# Design review: a nanobody against Mycoplasma NusB

The target, transcription antitermination protein NusB from Mycoplasma (possibly a single domain): METSSSAIWKRRVSVVQVIYSELITDQDFSKIDLSDQRDNWIDFENKIFDNYLNNKHKYISLVESYLKSNWSLERLNTLCASILLEAISEFYVFKTPVKVLITESVKTAKNYCDENEYRIVNRVLEDFLKNEAVNT

The starting nanobody (VHH): EVQLVESGGGLVQPGGSLRLSCTTSTSLSSISLQGWYRQAPGKQRELVASILILNLKYYADSMKGRFTISRDNARNTVFLEMNNLTTEDTAVYYCNATRLRSLRRRRDYWGQGTQVTVSS

Computed backbone of the complex, before any changes:
């Protein structure tokens, strides 16, 4: 069994996985029974995912505002998009410290994405958290 | 182009078991979603089970507890373990793979199908 921080990282990855599934299936997961996929979730995962569902379009717009002007979420690697959406939602729910969010999200990106892709995750999160954490 | 080859179908008695295999022509690390579908005569094709690149698994409600999807990345193969089979499981079973990098770059591939027949 890994440390408690590693256990929390795995819980974030679980939320990333379900967000990813929603994006690639193009289904509205607010209207689908996900009890099997959420079976071992605690308050942490449930609040992050529910907040994402309630703010999906707002958070997609936020991610897009930090991309190049001719880019939309649909052009971004979908796993990177999912990592970013989880991180933004977690920030608004729990105010997770900036350094923790960036470190953990980049860790996920490094495990599953190529170098160019995890650098995008890092850049977008740095810019988002610099602007939004200061203003909240 | 991704090619999919199913195997493991055949004739089995009710209560029996079968293991279907789907071998892909490319590394599974490049495939975002794989699944098994089935089509019985006169019915529409329906999802049986799927597995995502991050190993998240989905099963149709009627298959839960009886069927298990799994993946062997070293052999580029996805499996469907089918247990406690009934005549209602008689169908052609199709392997499907989705290659996706971004939502704009999505391709779906289908195998030729393998027949599963459950009869006494």
């Amino acid at each position: 069994m890994e440390t408690s921080s590693s256990a929390i990282w795995k819980r974030r990855v679980s939320v990333v996985q379900v967000i990813y599934s929603e994006l690639i299936t193009d289904q509205d997961f607010s209207k689908i029974d996900l009890s099997d996929q959420r079976d071992n979730w605690i308050d942490f995962e449930n609040k992050i995912f529910d907040n994402y569902l309630n703010n999906k379009h707002k958070y997609i717009s936020l991610v897009e505002s930090y991309l190049k002007s001719n880019w939309s979420l649909e052009r971004l690697n979908t796993l990177c998009a999912s990592i970013l959406l989880e991180a933004i939602s977690e920030f608004y729910v729990f105010k997770t410290p900036v350094k923790v969010l960036i470190t953990e999200s980049v860790k996920t990106a490094k495990n599953y994405c190529d170098e160019n892709e995890y650098r995008i995750v890092n850049r977008v999160l740095e810019d988002f958290l610099k602007n939004e954490a200061v203003n909240t | 182009e991704v090619q999919l080859v199913e195997s493991g179908g055949g004739l089995v008695q009710p209560g029996g078991s079968l293991r279907l295999s789907c071998t892909t022509s490319t590394s599974l690390s490049s495939i975002s979603l794989q699944g098994w579908y089935r089509q019985a005569p006169g019915k529409q094709r329906e999802l049986v089970a799927s597995i995502l690149i991050l190993n998240l698994k989905y099963y149709a409600d009627s298959m839960k507890g009886r069927f298990t999807i799994s993946r062997d990345n070293a052999r580029n193969t996805v499996f469907l373990e089918m247990n406690n089979l009934t005549t209602e499981d008689t169908a052609v079973y199709y392997c499907n793979a989705t290659r996706l990098r971004s939502l704009r770059r999505r391709r779906d591939y289908w195998g030729q199908g393998t027949q599963v027949t459950v009869s006494s």

Residues are numbered sequentially along each chain, without an antibody scheme. All complexes described here were modeled, and all binding outcomes are predictions rather than measurements.

The site combined helices and loops. The binder's CDR2 laid L52, L54, L56 and Y58 across target Q17, V18, Y20, S21, I24, Q37 and Y112, while framework K64 paired with target D36. CDR3 hydrogen-bonded to target E74 and T78, and its R101 formed salt bridges with target D114 and E117. Each trial was compared with the baseline, the best design at that point.

## 1. R104G

The predicted effect of R104G on binding was neutral, so the baseline stood. This CDR3 arginine had rested against target E74 and R75, close to the latter's positive charge. Glycine gave up both the packing and the repulsion, which may have offset each other, and kept the backbone hydrogen bond to E74.

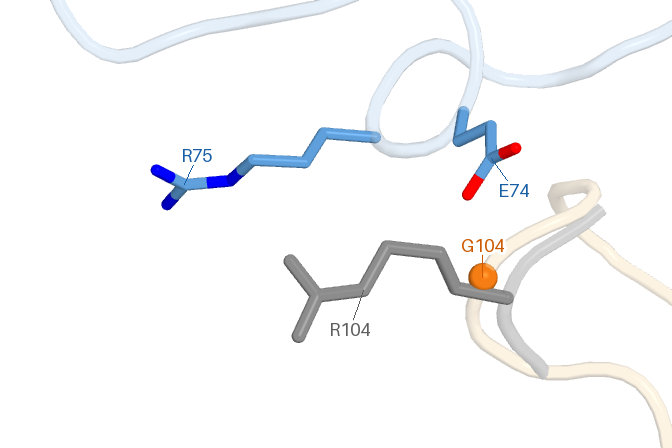
R104G beside target E74 and R75, with the old side chain gray, the new one orange and target residues blue. These views use one predicted model apiece and draw its polar contacts as dashes; some don't hold up in repeat predictions, and the text doesn't count them.

## 2. S102K

With S102K, predicted affinity fell sharply. The CDR3 serine had hydrogen-bonded to the backbone of target E74 and touched R75. The variant could not be placed reliably, but a long, positive side chain plausibly fitted poorly beside that arginine.

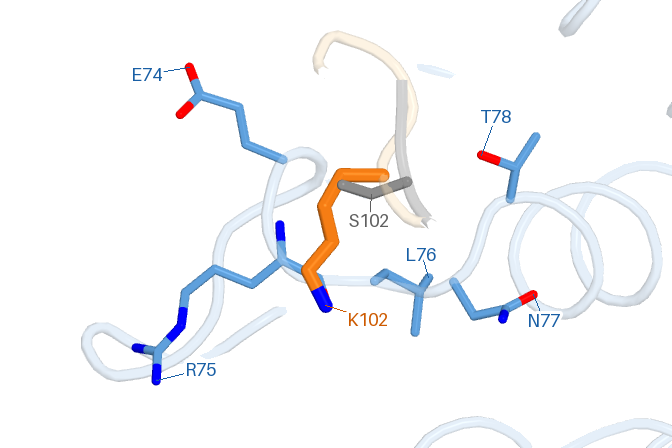
S102K with target E74 through T78.

## 3. L103H

Relative to the baseline, L103H was predicted to strongly disfavor complex formation. The CDR3 leucine had nestled against target I24 and E74, its backbone bonded to E74 and T78. No dependable model emerged, though a polar ring may be a poor substitute for an aliphatic chain here.

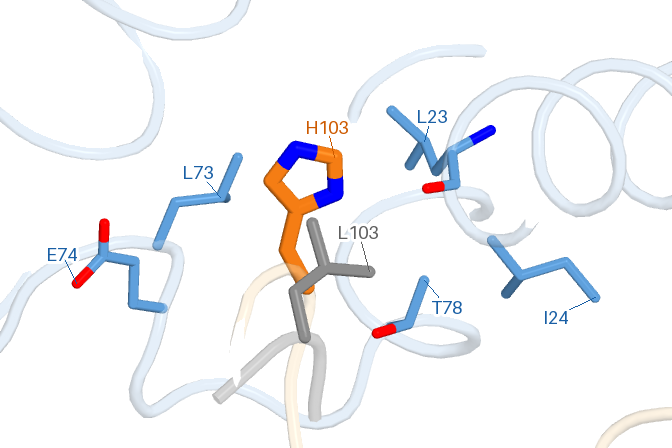
L103H near target L23, I24, E74 and T78.

## 4. L103Y

The computed effect of L103Y on binding was strongly unfavorable, and the binder's placement was uncertain. Tyrosine offers ample hydrophobic surface, so the trouble may have been fitting its large, flat ring into leucine's space beside target I24 and E74.

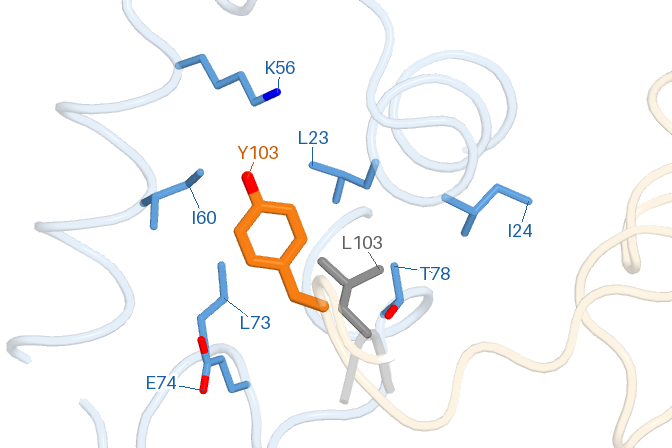
L103Y among target L23, I24, I60, E74 and T78.

## 5. S102E

For S102E, predicted affinity declined. Glutamate could in principle pair with target R75, but no trustworthy complex was obtained. Since both charges had lost to serine, size or the missing hydroxyl seemed a likelier cause than charge alone.

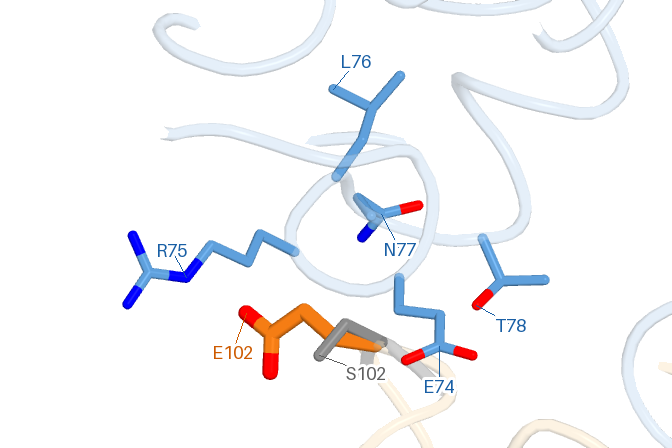
S102E with target E74, R75 and their neighbors.

## 6. L56S+S102M

The L56S+S102M pair was predicted to strongly disfavor complex formation. It shortened the CDR2 leucine that had covered target Q17 and V18, and put another long side chain at binder position 102. With the binding mode unresolved and neither edit tested alone, the loss could not be apportioned.

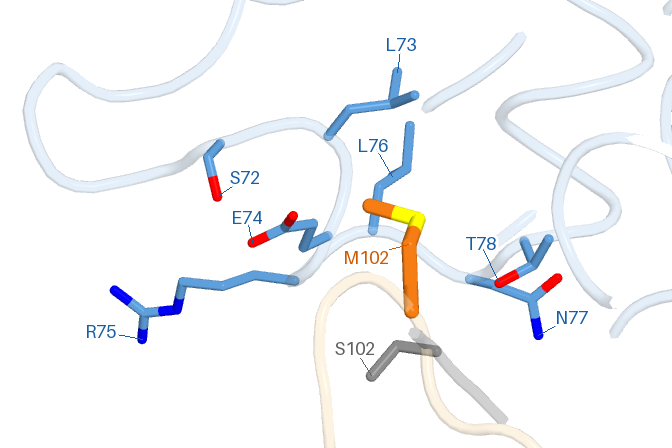
S102M near target E74 and R75, with the variant laid onto the earlier design's pose.

## 7. L103G

The predicted effect of L103G on binding was strongly unfavorable, with no reliable placement. Glycine can still make backbone hydrogen bonds, but it removes the side chain that met target I24 and E74 and adds flexibility. Either consequence could have unsettled CDR3.

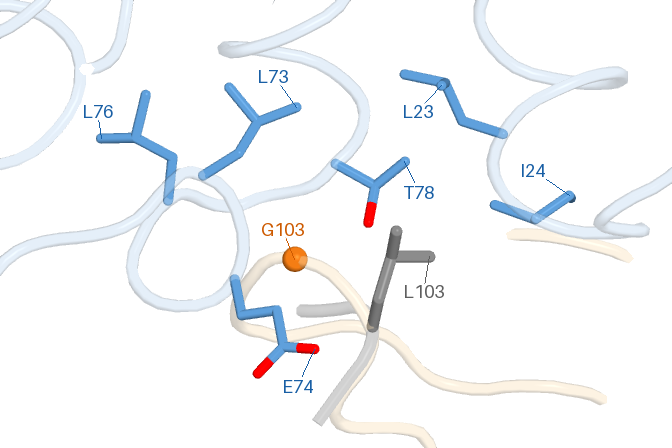
L103G near target L23, I24, E74 and T78.

## 8. S32G

With S32G, computed affinity dropped and the complex was poorly defined. This CDR1 serine had only grazed target Y20, so its contacts did not explain the loss. A looser loop was one possibility.

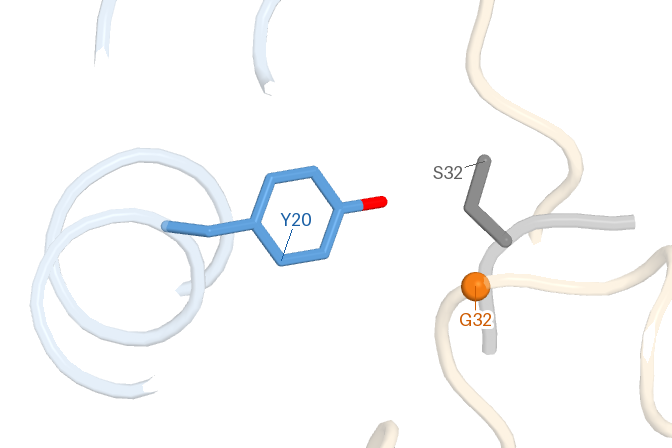
S32G beside target Y20.

## 9. Y58F

Y58F was predicted to favor complex formation and became the baseline. The CDR2 tyrosine had hydrogen-bonded to target S21 and lain against S21 and Q37. Phenylalanine lost that bond, kept the packing and also reached target F29. This patch apparently valued a nonpolar ring above the hydroxyl.

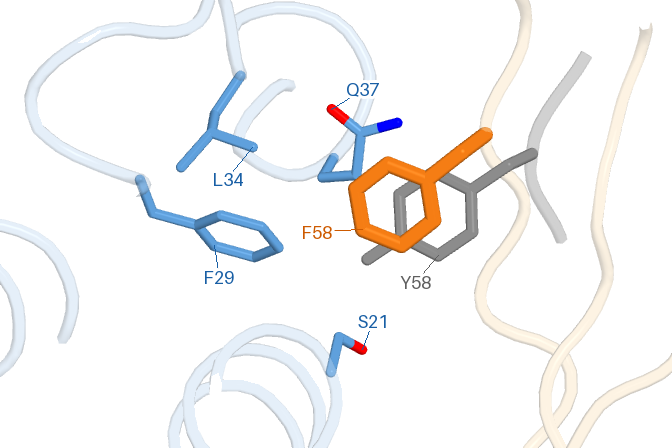
Y58F among target S21, F29, L34 and Q37.

## 10. R101K

The modeled effect of R101K on binding was negligible, and arginine stayed. Lysine preserved the salt bridges to target D114 and E117 and the backbone bond to T78, while binder S32 gained a hydrogen bond to target Y20. Either positive side chain seemed to serve this acidic patch.

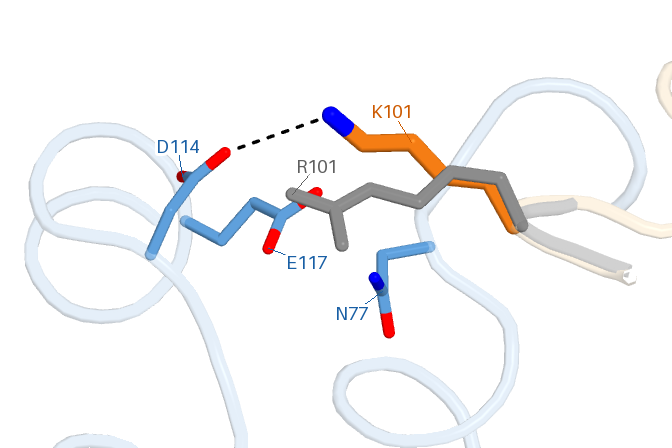
R101K with target N77, D114 and E117.

## 11. I53L+L103I

For I53L+L103I, predicted affinity fell steeply. Binder I53, in CDR2, had only brushed target Y20, whereas L103 sat against target I24 and E74. Both edits merely moved a side-chain branch, and without a credible model of the complex, this trial could not separate their effects.

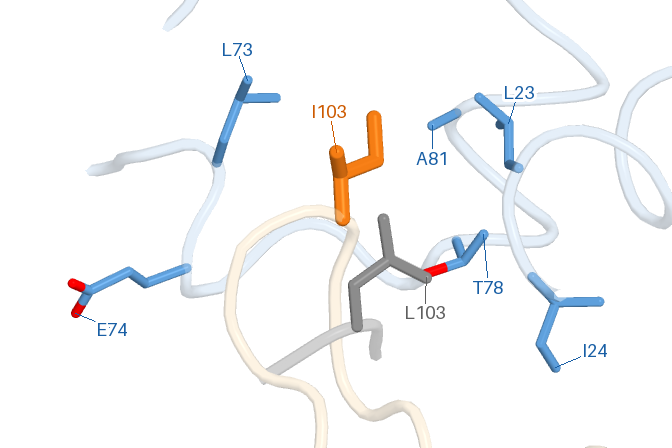
L103I near target L23, I24, E74 and T78.

## 12. L33A+L103I

Relative to the baseline, L33A+L103I was predicted to disfavor complex formation. Alanine in CDR1 kept little of leucine's contact with target I24. Binder I103 lay against target L23, I60 and L73, without the former backbone bonds to E74 and T78. Binder R101 lost its salt bridges, and binder D61 approached the like-charged target D33. The interface appeared to have shifted, though which edit moved it was unclear.

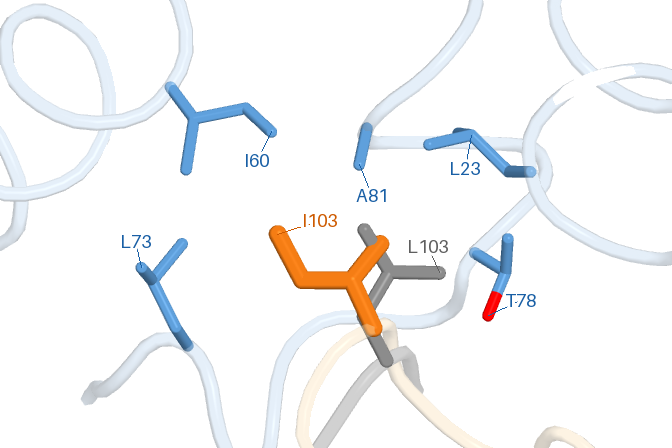
L103I near target L23, I60 and L73, with the old binder laid onto the new pose.

## 13. L54F

The predicted effect of L54F on binding was favorable, and it joined Y58F in the baseline. This CDR2 leucine had touched target Q17 and Y112, and phenylalanine extended the contact to Y20 and L79. The ring probably filled this largely aromatic and aliphatic patch better, outweighing the lost contact between binder L33 and target I24.

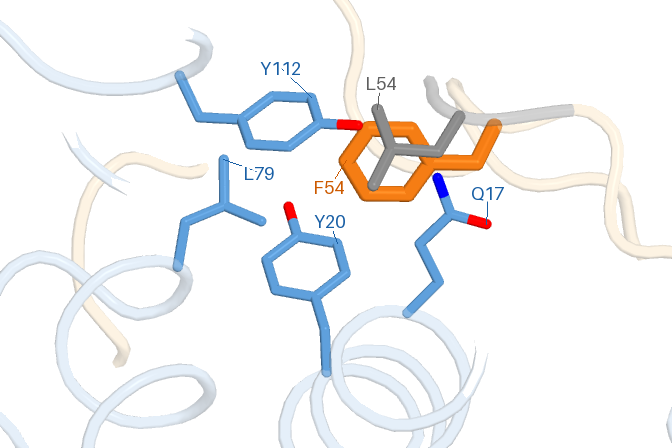
L54F among target Q17, Y20, L79 and Y112.

## 14. L52N+R104A

With L52N+R104A, predicted affinity rose substantially, and both edits were carried forward. In CDR2, asparagine traded leucine's packing against target S21 and I24 for a hydrogen bond to S21. In CDR3, alanine kept the backbone bond to target E74 and contact with E74 and R75, while shedding the charge next to R75.

Binder L47 and Y59 also engaged target Q27, and binder L33 returned to target I24. Against that, binder S102 lost its hydrogen bond and binder L103 left I24. A satisfied S21 hydroxyl and reduced repulsion may both have helped, but neither edit was tested alone.

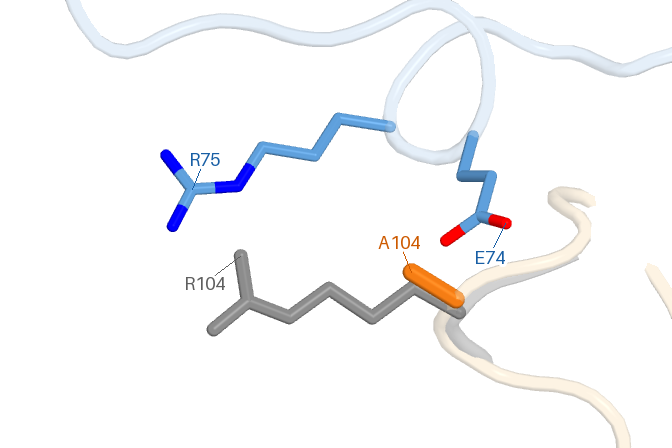
R104A beside target E74 and R75.

## 15. L103I

On its own, L103I was predicted to leave complex formation essentially unchanged, so leucine stayed. Isoleucine kept the backbone bonds to target E74 and T78 and the contact with E74, losing only the packing against T78. A similar-sized aliphatic residue thus seemed acceptable. The earlier losses with L103I may have reflected its partner edits or the different baseline.

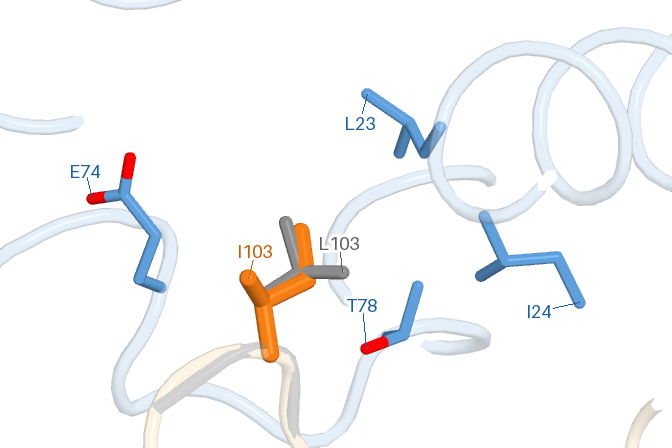
L103I with target L23, I24, E74 and T78.

## 16. S102W

The computed effect of S102W on binding was strongly unfavorable. Tryptophan touched target L76 as well as R75, and new contacts appeared elsewhere, including a hydrogen bond from binder Y37 to target D26. However, backbone bonds from binder L103 to target T78 and from binder Y59 to target Q27 disappeared. The bulky ring probably displaced the binder from its better fit.

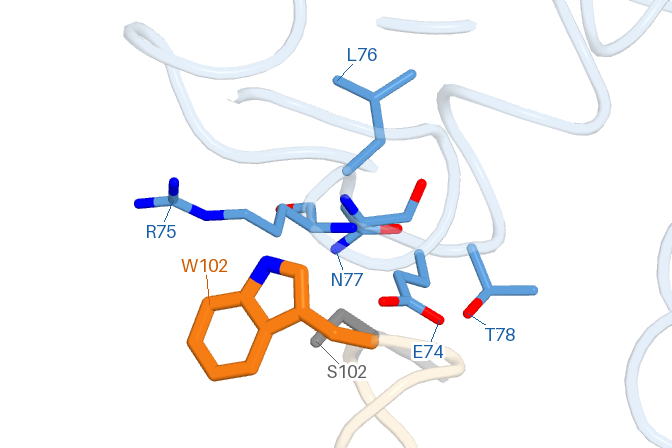
S102W with target E74 through T78.

## 17. F58T

For F58T, predicted affinity decreased. Phenylalanine had by then spanned target S21, F29, L34 and Q37, whereas threonine reached only I32. Binder Y59 lost its bond to target Q27, and binder K64 its salt bridge to target D33. A short, polar side chain seemed unable to cover this patch.

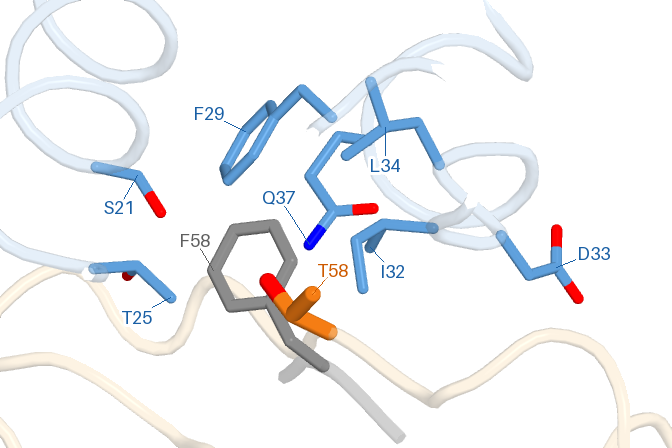
F58T among target S21, F29, I32, L34 and Q37.

## 18. S102T+L103G

S102T+L103G was predicted to strongly disfavor complex formation. Binder T102 left target R75 to hydrogen-bond with E117, and the backbone of G103 bonded to R75 in place of E74 and T78. Binder R101 lost its backbone pairing with target T78 and its salt bridge to D114, suggesting that CDR3 had slipped. L103G alone had been damaging on an earlier baseline, so threonine's share was unknown.

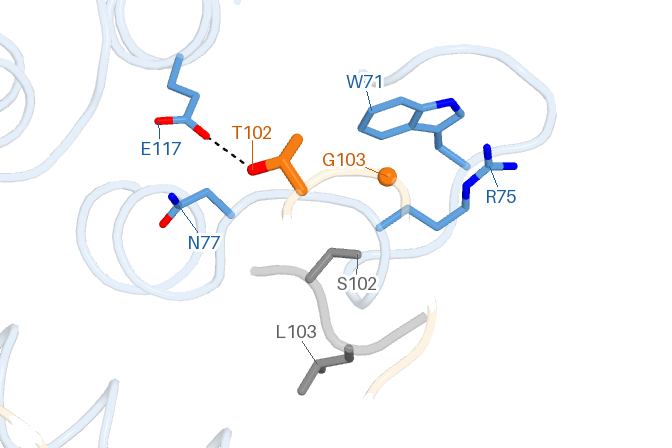
S102T+L103G near target W71, R75, N77 and E117, with the old binder laid onto the new pose.

## The resulting design

The best design, from trial 14, carried L52N+L54F+Y58F+R104A. It was predicted to bind far better than the start, with a confidently modeled interface.

Its sequence: EVQLVESGGGLVQPGGSLRLSCTTSTSLSSISLQGWYRQAPGKQRELVASINIFNLKFYADSMKGRFTISRDNARNTVFLEMNNLTTEDTAVYYCNATRLRSLARRRDYWGQGTQVTVSS

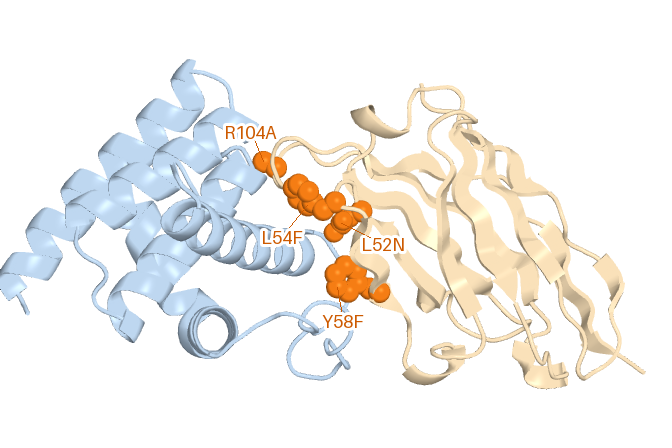
The whole final complex, with the target pale blue, the binder pale orange and side chains that differ from the start as orange spheres.

## What this target wants from a binder

In CDR2, the predictions favored phenylalanine at binder position 54, against target Q17, Y20, L79 and Y112, and at 58, against target S21, F29, L34 and Q37. They also favored asparagine at 52, bonded to target S21, together with alanine at 104, beside target R75, although that gain was shown only for the pair.

In CDR3, the better models kept the backbone bonded to target E74 and T78. They supported arginine or lysine at binder position 101, facing target D114 and E117, a small serine at 102, and leucine or isoleucine at 103.

The predictions argued against long or bulky side chains at 102, rings or glycine at 103, threonine at 58 and glycine at 32. New contacts elsewhere did not make up for the losses in variants that disturbed the CDR3 backbone bonds.